# Editing a nanobody against a cyanobacterial ester cyclase

Our starting design is a 122-residue nanobody that sets all three CDR loops against the strands and loops of an ester cyclase from Cyanophyceae.

Target sequence: MSSQIEIVQQVAEGDRVVSYIISHGKHRGSFYGIAPTGRSISTSVIRIDRIQDGKIAEHWSVSDAAGLMQQLQS

Starting nanobody: QVQLVESGGGSAQPGGSLRLSCAVSGSFFIINEVGWFRQAPGKQRELVARIDSIFGFTNYADSVKGRFTISRDNGWNTVYLQSNSLKPEDSAVYYCNVDVLDERSREYYDYWGQGTQVTVSS

Predicted structure:
Amino acid sequence: MSSQIEIVQQVAEGDRVVSYIISHGKHRGSFYGIAPTGRSISTSVIRIDRIQDGKIAEHWSVSDAAGLMQQLQS
Amino acid sequence: QVQLVESGGGSAQPGGSLRLSCAVSGSFFIINEVGWFRQAPGKQRELVARIDSIFGFTNYADSVKGRFTISRDNGWNTVYLQSNSLKPEDSAVYYCNVDVLDERSREYYDYWGQGTQVTVSS
Repeated sequence: MSSQIEIVQQVAEGDRVVSYIISHGKHRGSFYGIAPTGRSISTSVIRIDRIQDGKIAEHWSVSDAAGLMQQLQS
Repeated sequence: QVQLVESGGGSAQPGGSLRLSCAVSGSFFIINEVGWFRQAPGKQRELVARIDSIFGFTNYADSVKGRFTISRDNGWNTVYLQSNSLKPEDSAVYYCNVDVLDERSREYYDYWGQGTQVTVSS
């Protein structure tokens, strides 16, 4: 198993689901040109999905990309 | 429940291209990882490409690096494998594999599609 998703909190209203997620894993693959380092890493994501007909019709997310890049470069 | 349907397989000439698709349907799950695997007759199933949904990391088998690209649409309803510069050695049944976190049970489940045949003439 490559990574572990932790659902910190979820809220739903109407056809929208908001999820606050932390993913924990290891740097096992290429990312923005950075070859795998094997380092333990984590990142947080807040995502909003609008669900229609059992599918994600719209998707928005904000992630801590700067924090992830710092973990990979330090 | 998650269902996976692969498509886009078929016949190609050496040097040709095919775009494989994996339609992902179902409710109440978060995709953790998607992989494309392949199996030729008499051989073991092997990883071709994978992508991590949250971190975005990719991995490719050495035999396909630089020729194959895994990607997906914004909502992860479809995952793709762009297969360029095809060789006869790429002939196999290609399978989509999805690892998900079930939002309700908080347990991980692994799902496989039925496969799509790719045949590259020699």

All structures and binding changes here are computed predictions, not laboratory observations. Numbering is sequential along each chain, with no antibody scheme.

CDR1 and CDR3 meet over target I5 and I7, while polar binder residues hydrogen-bond to target S2 and S3. CDR2 covers target S23 to F31 and I41 to T43. Each round edits the best design so far, called the parent sequence.

## Round 1: N59->Q

Binder N59, in CDR2, hydrogen-bonds to the backbone of target R28. Would you rate a longer amide as positive, negative or null for affinity?

Result: Null, most likely, so the parent sequence stays. Q59 only grazes target R28, which suggests the original bond contributes little.

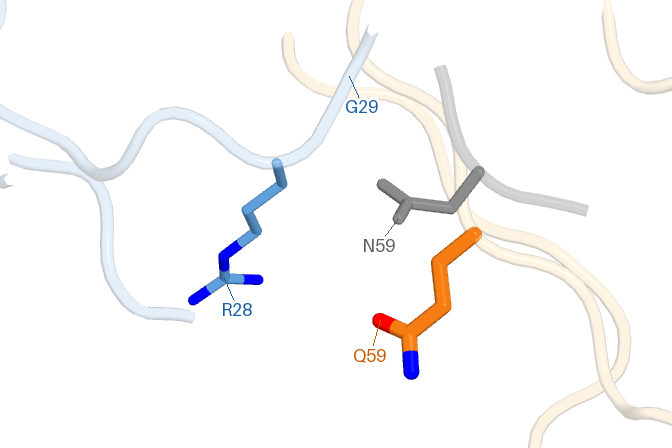
N59->Q beside target R28 and G29, with the old side chain gray, the new one orange and target residues blue. These views use one predicted model apiece and draw its polar contacts as dashes; the discussion ignores those that don't recur across predictions.

## Round 2: N32->Q + F57->N

In CDR1, N32 hydrogen-bonds to target S3 and touches I5. In CDR2, F57 rests against target H27, G29, F31 and I41. With both edits, how would the binder fare?

Result: Far worse than the parent sequence, by prediction, and both are dropped. Neither new residue can be placed reliably. Losing a well-packed aromatic ring is a plausible cause, but either edit could be responsible.

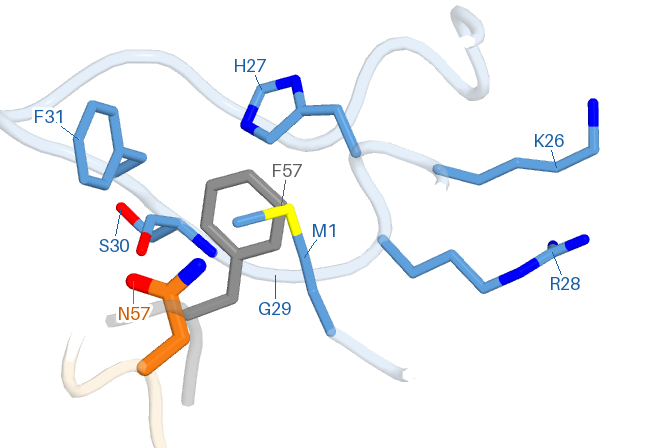
F57->N with target residues including H27, G29 and F31.

## Round 3: I54->V + R106->H

CDR2's I54 contacts target I5 and S23, while CDR3's R106 lies against target I7 and bonds to its backbone. What is the expected outcome of shortening both?

Result: Probably unchanged binding, and neither is kept. V54 retains only target S23, and H106 touches target I7 without the bond. The lost contacts may be minor, or offset by shifts elsewhere.

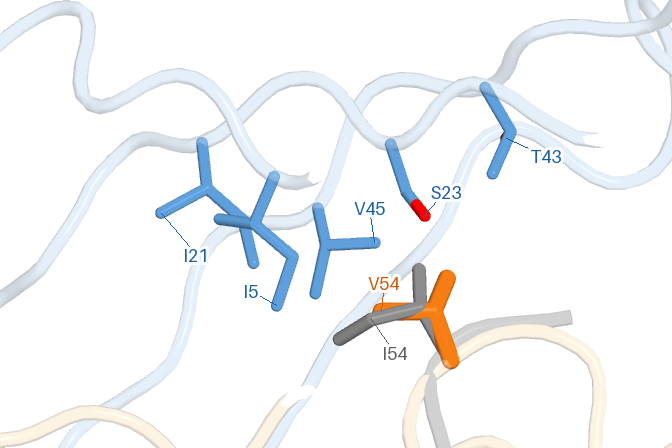
I54->V near target I5, I21 and S23.

## Round 4: S27->L + F55->L

CDR1's S27 just brushes target G54, whereas CDR2's F55 spreads over target S3, S23 to G25, I41 to T43 and L68. Is leucine at both positive, negative or null?

Result: Positive for predicted affinity, and both enter the parent sequence. L27 reaches target I51, G54 and K55, while L55 keeps target S23, I41 and T43. New hydrophobic packing in CDR1 may help, although this round cannot separate the edits.

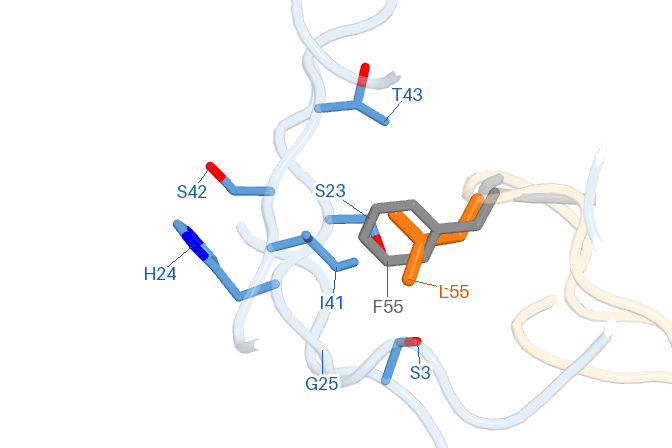
F55->L against target S23, I41, T43 and their neighbors.

## Round 5: R50->P + T58->G

In CDR2, R50 now sits near the like charge of target R28, and T58 pairs backbone to backbone with target S30. How would a binder carrying proline and glycine here compare?

Result: Likely worse than the parent sequence, which stands. P50 makes no lasting contact, and G58 loses the bond to target S30. Proline restricts a backbone and glycine loosens it, so a disturbed CDR2 may outweigh any relief from repulsion.

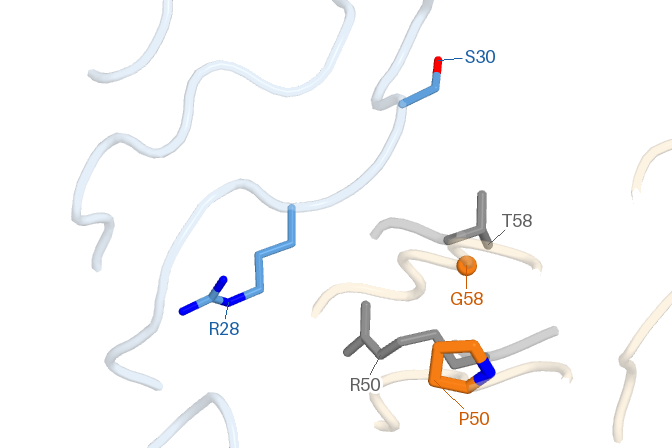
R50->P + T58->G beside target R28 and S30.

## Round 6: N32->V

CDR1's N32 bonds to the backbone of target S3 and touches I5. What should we expect from a nonpolar valine?

Result: About the same predicted binding, so N32 remains. V32 nestles against target M1, S3 and I5, and that packing may compensate for the missing hydrogen bond.

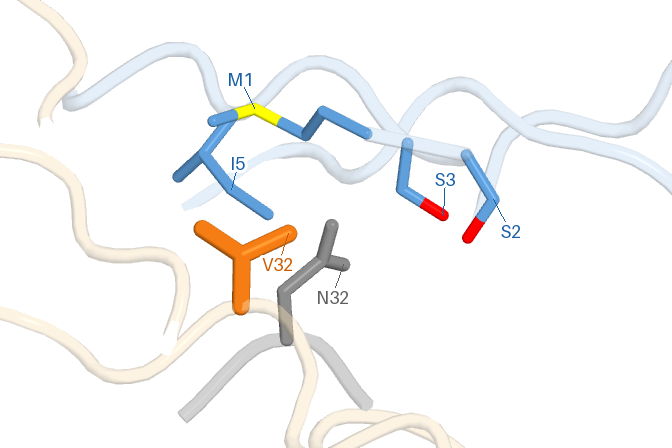
N32->V among target M1, S2, S3 and I5.

## Round 7: D99->E

CDR3's D99 hydrogen-bonds to target S2. Does lengthening this acid by one carbon rate as positive, negative or null?

Result: Positive, most likely, and E99 is carried forward. It bonds to the same serine, so the contacts do not explain the gain. Extra reach might allow a more relaxed geometry.

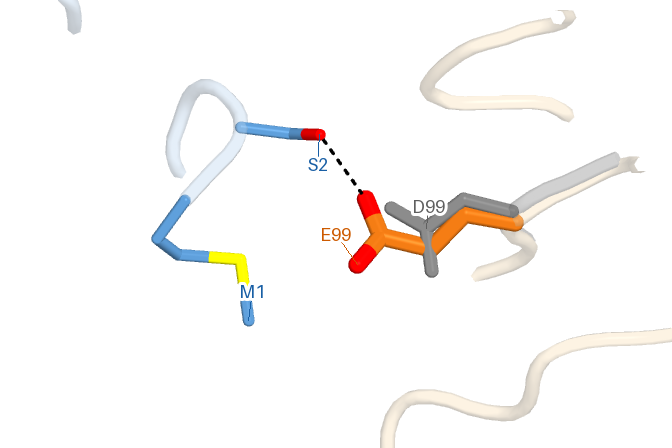
D99->E near target M1 and S2.

## Round 8: D52->F + L101->W

CDR2's D52 hydrogen-bonds to target S3, and CDR3's L101 covers target I5 and I7. Were both to become large aromatics, how would the binder fare?

Result: Likely far worse, and the pair is discarded. F52 touches target S2 but loses the bond, while W101 keeps leucine's partners. Binder L27 and I30 also lose contacts. Crowding, the missing polar bond or both could be to blame.

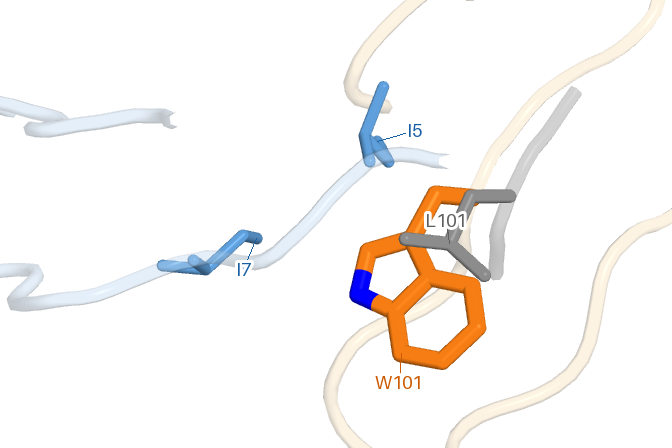
L101->W over target I5 and I7.

## Round 9: E33->Q + E99->T

CDR1's E33 and CDR3's E99 both hydrogen-bond to target S2, and E33 also forms a salt bridge with target R28. What is the expected outcome of neutralizing both?

Result: Greatly diminished binding is predicted, so the acids stay. Q33 keeps its hydrogen bond without the salt bridge, and T99 trades its bond for contact with target M1. Negative charge probably matters here, though each position's share is unknown.

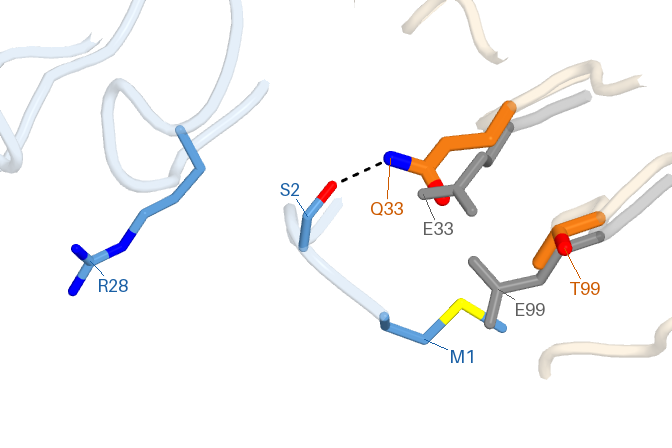
E33->Q + E99->T with target M1, S2 and R28.

## Round 10: S53->F

CDR2's S53 has no persistent contact with the target. Would you call phenylalanine here positive, negative or null?

Result: Positive, most likely, and F53 joins the parent sequence. It has no stable contact either, but binder L27 gains target K55 and I56, and binder F57 gains target K26. Framework N74 and N77 lose their bonds to the target's backbone. The benefit may be indirect, through the way the loops settle.

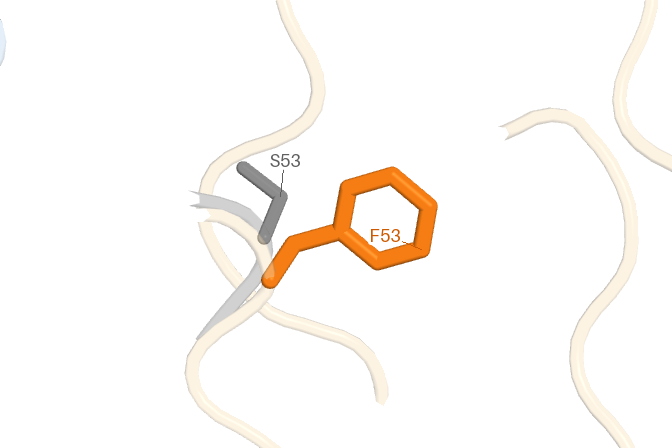
S53->F, with no target residue close enough to draw.

## Round 11: E107->K

CDR3's E107 has no regular partner on the target. How would the binder fare with this charge reversed?

Result: Likely on par with the parent sequence, which is retained. K107 finds no partner either, so the target probably senses little of this charge.

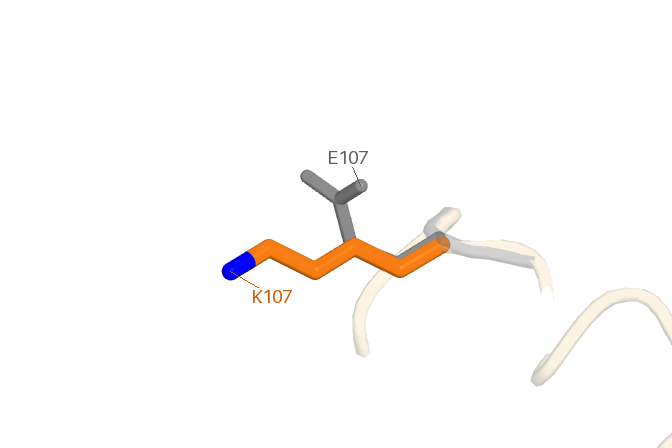
E107->K, with no target residue within drawing range.

## Round 12: L27->P + Y108->N

CDR1's L27 lies against target I51, G54, K55 and I56, and CDR3's Y108 hydrogen-bonds to the backbone of target I5. What do you expect from replacing both?

Result: Predicted binding is about unchanged, and neither edit is adopted. P27 merely skims target G54 and K55, and N108 holds no contact. New interactions may compensate: binder F28, I30 and E103 now meet target I51, R47 and S19, respectively.

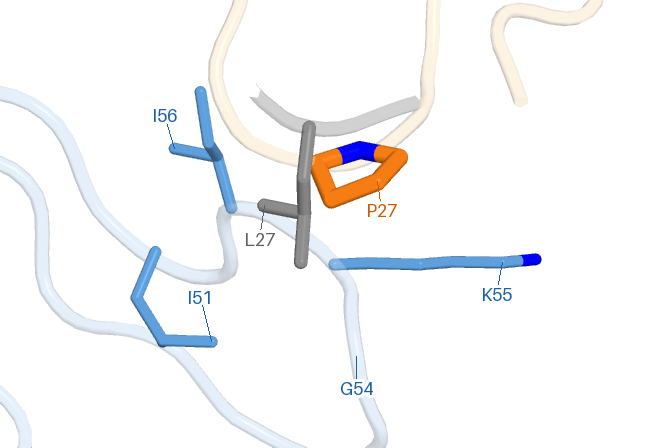
L27->P beside target I51, G54, K55 and I56.

## Round 13: L55->F

CDR2's L55 now touches target S23 and I41 to T43. Is restoring phenylalanine positive, negative or null?

Result: Null, most likely, so L55 stays. The ring adds target S3, H24, G25 and L68 without evident benefit, suggesting that leucine already covers the useful part of this patch.

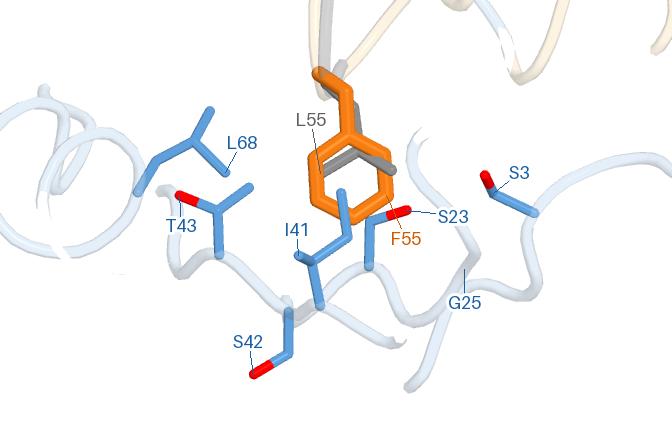
L55->F with target residues including S23, I41, T43 and L68.

## Round 14: Y108->I

CDR3's Y108 still bonds to the backbone of target I5. With isoleucine there as the only edit, how would the binder compare?

Result: Likely worse than the parent sequence, so tyrosine stays. I108 has no lasting contact, and binder R50 sits near the like-charged target R28. The lost bond is an incomplete explanation, since round 12 tolerates that loss. Isoleucine's nonpolar, beta-branched shape may suit this loop poorly.

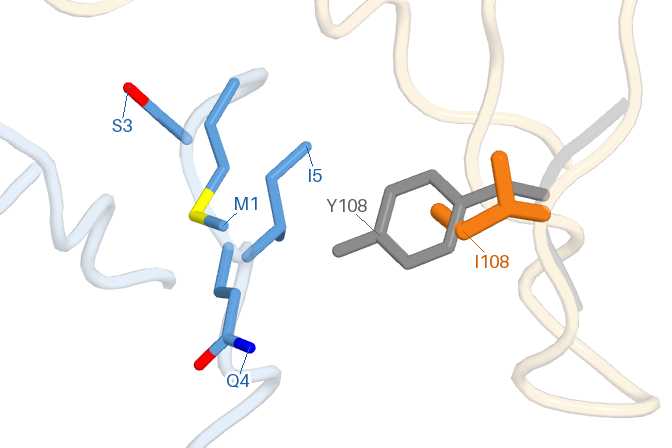
Y108->I near target M1, S3, Q4 and I5.

## Round 15: F29->L + Y108->V

CDR1's F29 lightly touches target R47, while binder Y108 holds its bond to target I5. What is the expected outcome of making both aliphatic?

Result: Probably diminished binding, and both are set aside. The backbone of L29 bonds to target R47, but V108 makes no stable contact. This fits a cost for beta-branching at 108, though F29->L may contribute.

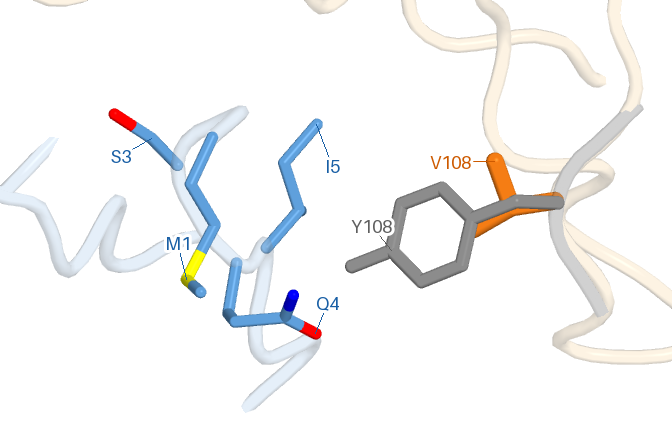
Y108->V near target M1, S3, Q4 and I5.

## Round 16: T58->N + Y108->I

CDR2's T58 shares a backbone hydrogen bond with target S30, and CDR3's Y108 bonds to target I5. Is this pair of edits positive, negative or null?

Result: Strongly negative, most likely, and the parent sequence stands. N58 preserves the backbone bond, while I108 again lacks a partner. The drop exceeds that for Y108->I alone, so T58->N seems to add a cost in this pairing, one its own contacts do not explain.

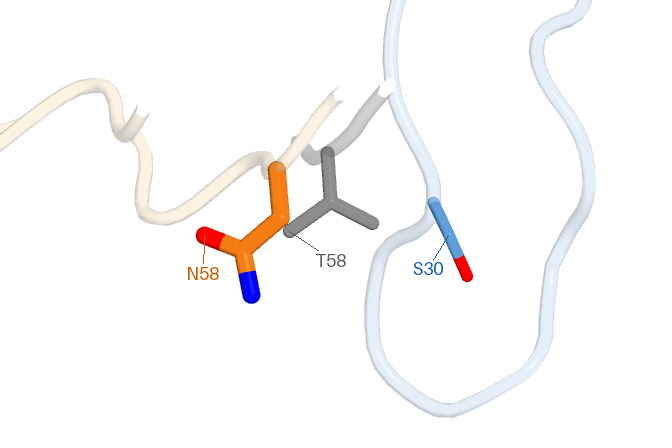
T58->N beside target S30.

## What does this target want from a binder?

The best design carries S27->L + S53->F + F55->L + D99->E. It is predicted to bind far better than the start, with a confidently modelled interface.

Final nanobody: QVQLVESGGGSAQPGGSLRLSCAVSGLFFIINEVGWFRQAPGKQRELVARIDFILGFTNYADSVKGRFTISRDNGWNTVYLQSNSLKPEDSAVYYCNVEVLDERSREYYDYWGQGTQVTVSS

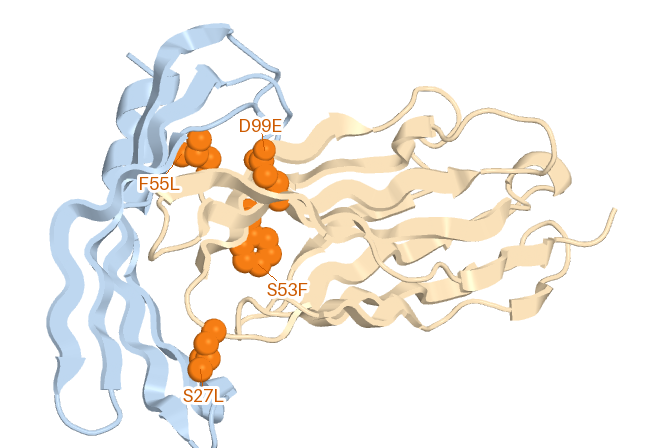
The final complex, with the target pale blue, the binder pale orange and side chains that differ from the start as orange spheres.

The predictions favor hydrophobic cover on the target's strands. Binder I30 and L101 sit over target I5 and I7, leucine or phenylalanine at binder 55 meets target S23 and I41, and binder F57 extends to the loop around target F31. Binder L27 packs near target I51 but appears replaceable, while binder F53 helps without steady contact.

Around target S2, S3 and R28, the favored designs keep acids: binder E33, D52 and E99, with glutamate preferred to aspartate at 99. They also retain binder T58 against target S30 and binder Y108 against target I5.

The predictions argue against isoleucine, and probably valine, at binder 108. Paired edits also caution against neutralizing binder 33 and 99, putting aromatics at 52 and 101, making 57 small and polar, or introducing proline and glycine at 50 and 58. Extra contacts alone are no assurance of better predicted binding.